# Designing a nanobody against a Hyphomicrobiales phosphohydrolase

The target is a phosphohydrolase from Hyphomicrobiales: MVAASAELARIEGVSGPDLLELLTAAWFHDLGYVETRDGHEAVSARLAGDVLPGFGYAPDAVARIQRLILATRMPHAPADLGAMILVDADLDTLGRADYPEWQDRLRAELAAFGQEYAPRDWYRRQHEFLSGHRYFTAAQRTRRAQGLARNRRALALLLAQPDLG

The starting nanobody, numbered sequentially along its chain: QVQLVESGGGLVQAGASLRLSCAASGSELLKESFIMGWYRQAPGKQRELVAAIHFRAGFTNYADSVKGRFTISRDRAKNMVYLQMNSLKPEDTAVYYCNFERKVMRYTLSSWGQGTQVTVSS

The two are predicted to dock like this:
Amino acid sequence: MVAASAELARIEGVSGPDLLELLTAAWFHDLGYVETRDGHEAVSARLAGDVLPGFGYAPDAVARIQRLILATRMPHAPADLGAMILVDADLDTLGRADYPEWQDRLRAELAAFGQEYAPRDWYRRQHEFLSGHRYFTAAQRTRRAQGLARNRRALALLLAQPDLG
Amino acid sequence: QVQLVESGGGLVQAGASLRLSCAASGSELLKESFIMGWYRQAPGKQRELVAAIHFRAGFTNYADSVKGRFTISRDRAKNMVYLQMNSLKPEDTAVYYCNFERKVMRYTLSSWGQGTQVTVSS
């Protein structure tokens, strides 16, 4: 997530203090998972508020970082460029060329943890998720929109196979 | 799959200390971001959180009933998590389970150890 945020920020012309705030939000965004699965973004924002003043962040900078962290909560509705970059980075995987291998690995790992999905059920879930997704920044649409469309079509073709179990 | 092996349980008197250990192994996921924790289950009760740690970042979370008495820690090089249990009370008697959790988008990967018994006598 941090690496994808940095790349999108570079393309979108985000630098200096705005870049620092964005990457800080990316680093904190999932730390609240230590307290809760549901609503972990609010806990992550609170953890950022607890820690960042000790590193010299001003109160308005902390508030901006907290707002960016909260923007990662689904469903995504980002209100500004920084939030759009962060949520596009969070779902960068969906538009990547290696997505087919990535989602197969995720299914296999879930099975290894005792969470099994039949192939048709699995690909249907992935196809639905990709079909509901759109990238927010011009940079990410340029980088990933064609890949997202290809990945969605590939899932549809798998689902059309009558012998998919 | 992450494999978890607990150790360090036993029978102790009220007021004593114990240190539980949990070794995590068997997956490249141990190079990623994840949560480890300790849960406990007394007879006839539901499994409850005791303590959790964000393995890479070190942030912790404790149940109110153990705050100030128990300390969770980790050794990142050895993929170990520890629970230092001080000032033990009979109410702490339970099977203690090590837990691994990792969120990947909207999915949670979760694994449990076999548990280690802690018994605190009066």
């Amino acid at each position: 997530m941090v690496a994808a945020s940095a790349e999108l920020a570079r393309i979108e012309g985000v630098s200096g203090p705005d870049l620092l705030e964005l990457l800080t939000a990316a680093w904190f965004h999932d730390l609240g998972y230590v307290e809760t699965r549901d609503g972990h973004e609010a806990v992550s924002a609170r953890l950022a508020g607890d820690v960042l003043p000790g590193f010299g962040y001003a109160p308005d900078a902390v508030a901006r970082i907290q707002r960016l962290i909260l923007a990662t909560r689904m469903p995504h509705a980002p209100a500004d460029l920084g939030a759009m970059i962060l949520v596009d980075a969070d779902l960068d995987t969906l538009g990547r060329a290696d997505y087919p291998e990535w989602q197969d690995r995720l299914r296999a790992e879930l099975a290894a943890f005792g969470q099994e999905y039949a192939p048709r059920d699995w690909y249907r879930r992935q196809h639905e998720f990709l079909s509901g997704h759109r990238y927010f920044t011009a940079a990410q649409r340029t980088r990933r929109a064609q890949g997202l469309a290809r990945n969605r079509r590939a899932l549809a073709l798998l689902l059309a196979q009558p012998d998919l179990g | 799959q992450v494999q978890l092996v607990e150790s360090g349980g036993g029978l102790v008197q009220a007021g004593a200390s114990l240190r539980l250990s949990c070794a995590a192994s068997g997956s490249e996921l141990l190079k990623e971001s994840f949560i480890m924790g300790w849960y406990r289950q007394a007879p006839g009760k539901q499994r409850e959180l005791v303590a959790a740690i964000h393995f890479r970042a070190g942030f912790t979370n404790y149940a109110d009933s153990v705050k100030g008495r128990f300390t969770i820690s980790r050794d990142r090089a050895k993929n170990m998590v520890y629970l230092q249990m001080n000032s033990l009370k009979p109410e702490d008697t339970a099977v203690y389970y090590c837990n691994f959790e990792r969120k990947v988008m909207r999915y949670t990967l979760s694994s449990w150890g076999q548990g280690t018994q802690v018994t605190v006598s009066s």

Every structure and effect on binding here is a computed prediction, not a measurement.

## 1. F100L

Is F100L predicted to bind more poorly than the baseline, our starting nanobody? Yes. In CDR3, both side chains rest against the target's F113, and the variant even adds a salt bridge from binder R102 to target E109. The larger aromatic ring probably suits F113 better.

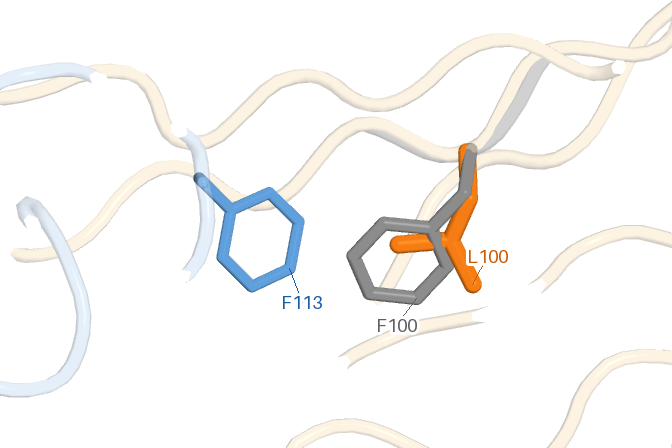
F100L beside target F113, with the old side chain gray, the new one orange and target residues blue. These views use one predicted model apiece and draw its polar contacts as dashes; only those that persist from model to model count as bonds in the text.

## 2. A52K

Which way does A52K move predicted binding? Neither way appreciably, so the baseline stays. This CDR2 alanine only grazes the target's V34, whereas lysine packs against it. Binder R56 also gains a hydrogen bond to target W27's backbone and a salt bridge to D30, yet these extra contacts bring no clear benefit.

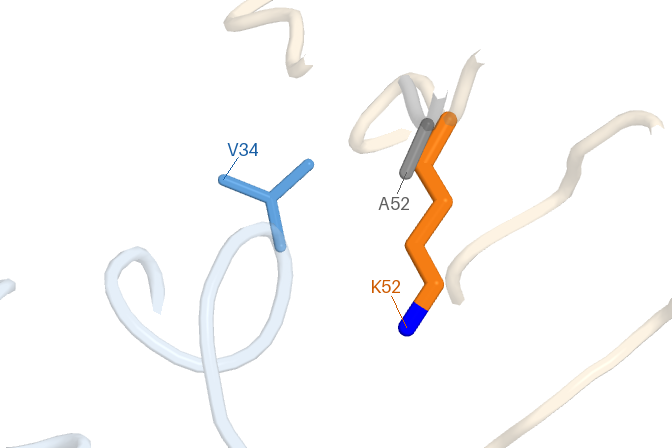
A52K beside target V34.

## 3. Y107V

What is the verdict on Y107V? Detrimental, in the model. The CDR3 tyrosine nestles among the target's L106, L110, Y117 and W122 and hydrogen-bonds to Q126. Valine keeps only L110, and neighboring binder R106 loses its hydrogen bonds to the target. Valine is presumably too short to fill this site.

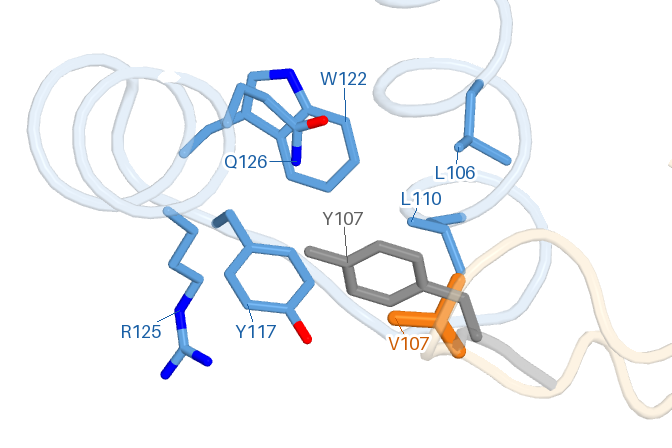
Y107V among target L106, L110, Y117, W122, R125 and Q126.

## 4. F59G+V104L

Should we expect F59G+V104L to bind less well than the baseline? Yes, far less well, and no reliable complex is predicted. In the baseline, CDR2's F59 covers the target's L31, L47 and V51, while CDR3's V104 meets W102 and L106. Glycine removes a large hydrophobic side chain and leucine reshapes a small one, so either could be responsible.

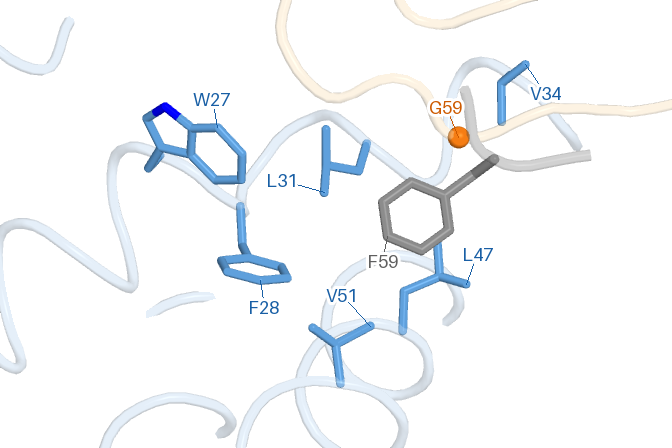
F59G near target W27, F28, L31, V34, L47 and V51.

## 5. F59S

In which direction does F59S shift modelled binding? Downward. Serine only brushes the target's L31 and V34, giving up phenylalanine's packing on L31, L47 and V51. A small polar group seems a poor match for this greasy helical surface.

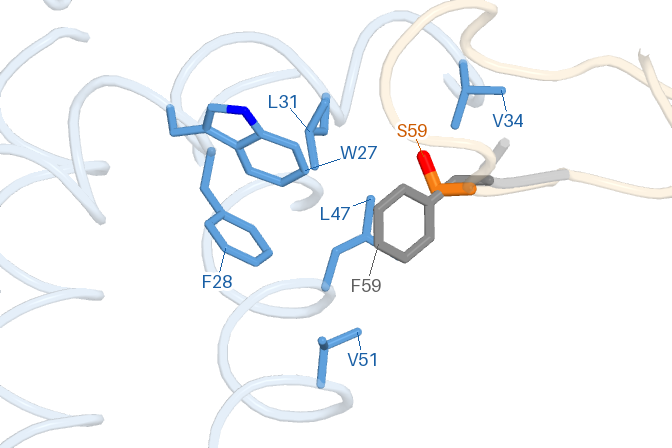
F59S near target W27, F28, L31, V34, L47 and V51.

## 6. K103P

How does K103P fare? It is predicted to help, and becomes the baseline. Proline packs against the target's Y33, as lysine did. Elsewhere, binder Q1 gains contact with target F113 and binder L29 leaves target E109. These shifts explain little, but proline may stiffen CDR3 in a useful shape.

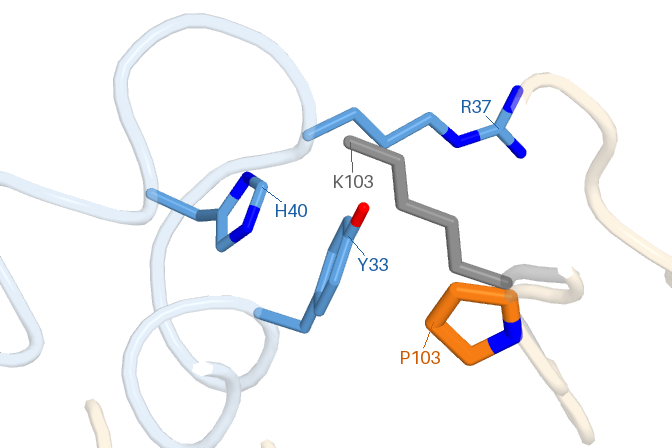
K103P near target Y33, R37 and H40.

## 7. A52I

Is A52I expected to weaken binding relative to the new baseline? Yes, severely, with no dependable binding arrangement found. Alanine sat just at the edge of the target's V34. Since flexible lysine was tolerated here, the trouble may be isoleucine's branching close to the backbone.

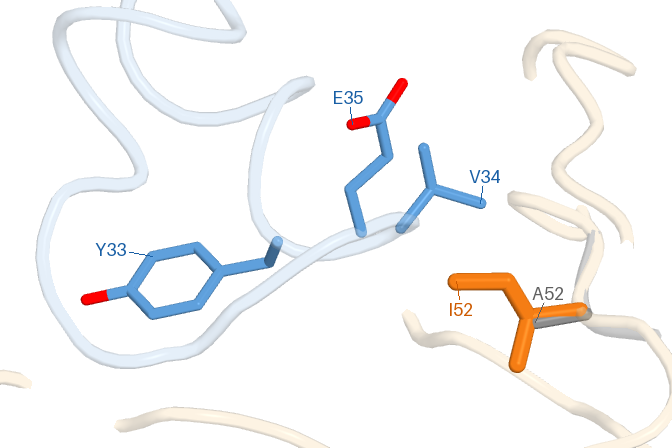
A52I laid onto the earlier design's pose, near target Y33, V34 and E35.

## 8. V104Y

Does predicted binding rise or fall with V104Y? It falls. Tyrosine meets the same target residues as valine, W102 and L106, but binder M105 loses target L94 and binder Q1 loses F113. The bulky ring may nudge CDR3 out of place.

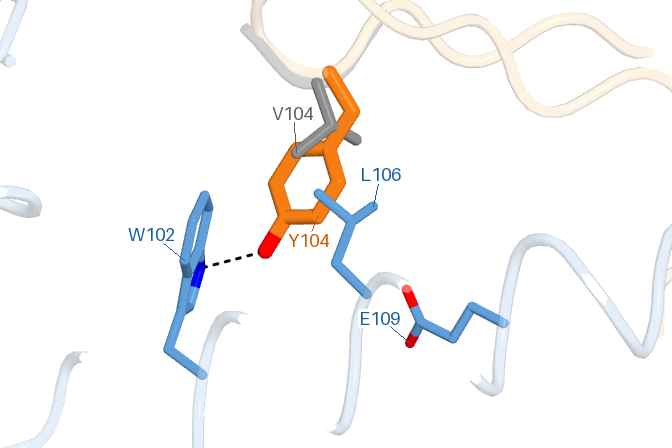
V104Y near target W102, L106 and E109.

## 9. L109Y

What does the model make of L109Y? It is detrimental. This CDR3 leucine lies against the target's E109, L110 and F113. Tyrosine keeps the latter two and hydrogen-bonds to E109, while binder Q1 loses F113. An exposed hydrogen bond may not repay the loss of leucine's fit.

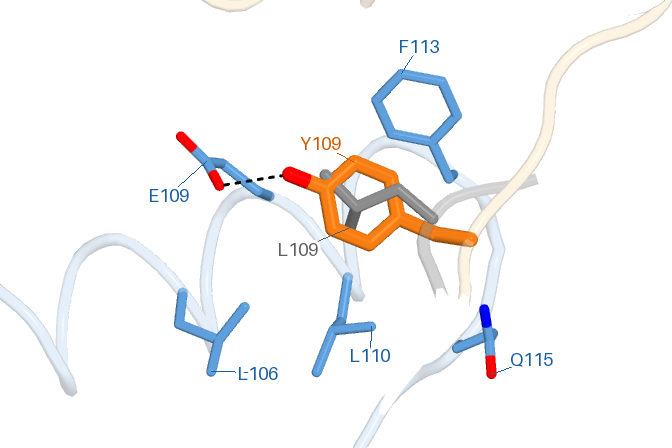
L109Y near target L106, E109, L110, F113 and Q115.

## 10. A52R+R106Q

Is A52R+R106Q predicted to bind more poorly than the baseline? No, it binds more strongly, and both substitutions carry forward. In CDR2, R52 reaches beyond alanine to hydrogen-bond with the backbone of target Y33 and V34. In CDR3, Q106 still packs on target F129, but trades arginine's bond to Q126 for a backbone hydrogen bond to R37.

The target's R37 also loses its salt bridge with binder E101 and now hydrogen-bonds to binder T108. Either substitution, or both, could account for the gain.

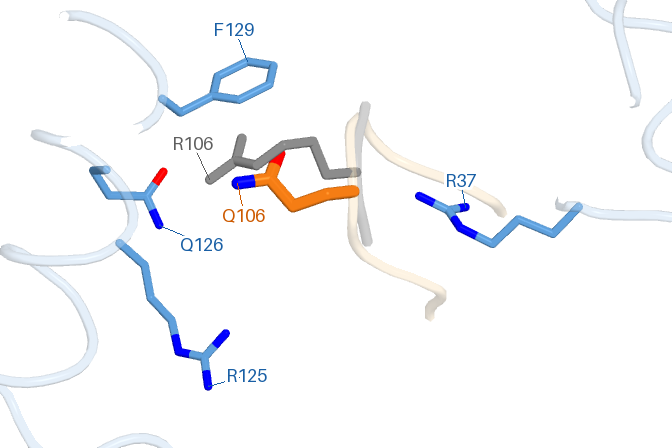
R106Q near target R37, R125, Q126 and F129.

## 11. T108P+L109K

Which way does T108P+L109K take expected binding? Sharply downward, leaving no trustworthy model of the complex. In the baseline, T108 hydrogen-bonds to the target's R37 and, through its backbone, to Q115. Proline lacks both a hydroxyl and a backbone NH, while lysine puts a charge where leucine met target L110 and F113. Either could be damaging.

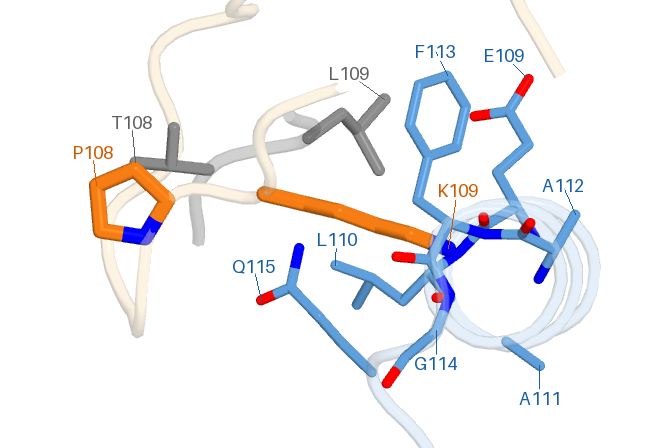
T108P+L109K laid onto the earlier design's pose, along target E109 to Q115.

## 12. Y107M

And the verdict on Y107M? Predicted to be detrimental. Methionine keeps the packing on target L110, Y117 and W122, but loses the hydrogen bonds to Q126 and R37. Binder Q106 and T108 lose theirs to R37 too, although binder E101 regains its salt bridge. Together with Y107V, this suggests that hydrophobic contact alone cannot replace tyrosine's ring and hydroxyl.

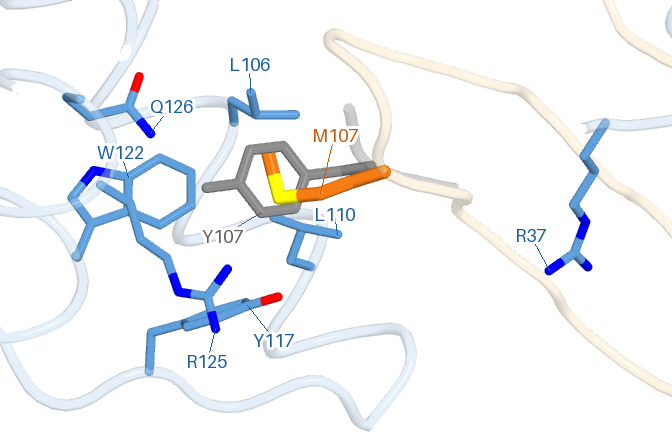
Y107M among target R37, L106, L110, Y117, W122, R125 and Q126.

## 13. I35M+T108K

Would I35M+T108K bind more weakly than the baseline? Yes, according to the prediction. In CDR1, methionine touches the target's Y33 and V34 just as isoleucine does. K108 keeps the backbone bond to target Q115 but loses threonine's bond to R37, and brings a positive charge near that arginine. That is a plausible cause, though methionine may contribute.

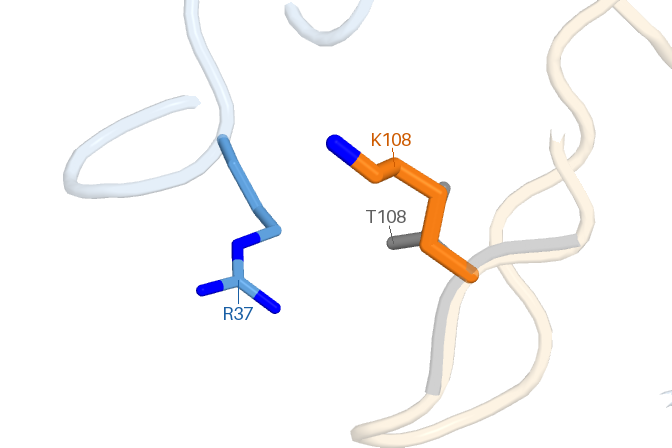
T108K beside target R37.

## 14. S33R

Where does S33R send predicted binding? Upward, making this design the baseline. The CDR1 serine hardly reaches the target's D30. Arginine forms a salt bridge with it and hydrogen-bonds to the backbone of W27, so its length and positive charge appear well matched to this spot.

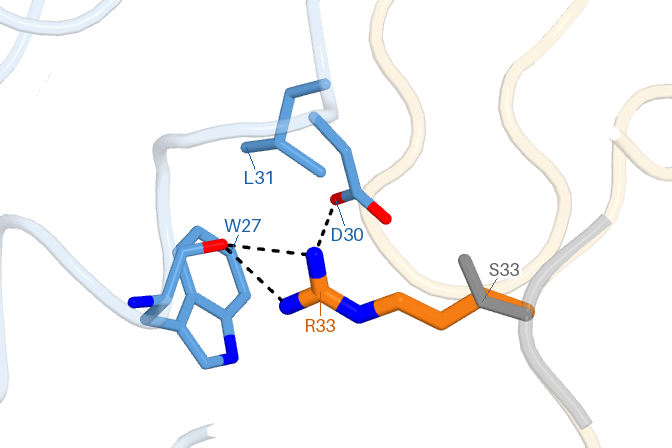
S33R near target W27, D30 and L31.

## 15. V104I+S110P

How does V104I+S110P come out? Detrimental in the model, so the baseline stands. Isoleucine keeps valine's contacts with target W102 and L106, and CDR3's new proline packs on F113, which serine only skimmed. However, binder Q1, V2 and L29 lose contacts with target A112 or F113. Binder E28 also approaches the like-charged target E109, even as binder R102 gains a salt bridge there. The two substitutions cannot be judged separately.

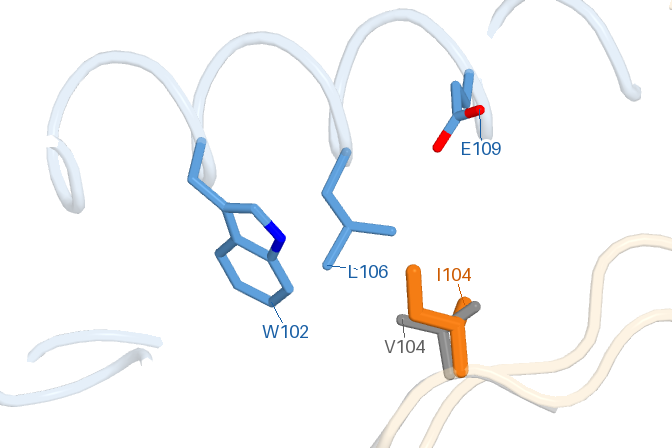
V104I near target W102, L106 and E109.

## What this target wants

The best design carries S33R+A52R+K103P+R106Q. It is predicted to bind far better than the start, with a confidently modelled interface.

Its sequence: QVQLVESGGGLVQAGASLRLSCAASGSELLKERFIMGWYRQAPGKQRELVARIHFRAGFTNYADSVKGRFTISRDRAKNMVYLQMNSLKPEDTAVYYCNFERPVMQYTLSSWGQGTQVTVSS

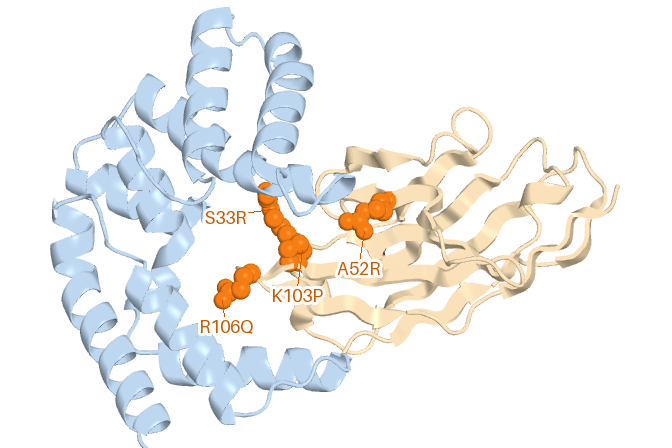
The final complex, with the target pale blue, the binder pale orange and side chains that differ from the start as orange spheres.

The predictions favor keeping the binder's aromatic anchors: F59 on the target's L31, L47 and V51, F100 on F113, and Y107 among L110, Y117 and W122, with its hydrogen bond to Q126. Compact hydrophobic side chains suit binder positions 104 and 109, where valine and leucine were never bettered, and proline suits 103.

Around that core, they favor polar groups with specific partners. Binder R33 pairs with target D30, and T108 bonds to target R37 and Q115. R52, reaching the target's backbone at Y33 and V34, and Q106, beside R37, are supported only as a pair.

They argue against shrinking the anchors, placing tyrosine at 104 or 109, or putting isoleucine at 52. Replacing T108 also looks risky, though it was only tried alongside other substitutions. Extra contacts alone are a poor guide, since several designs gained a salt bridge or hydrogen bond without any improvement in predicted binding.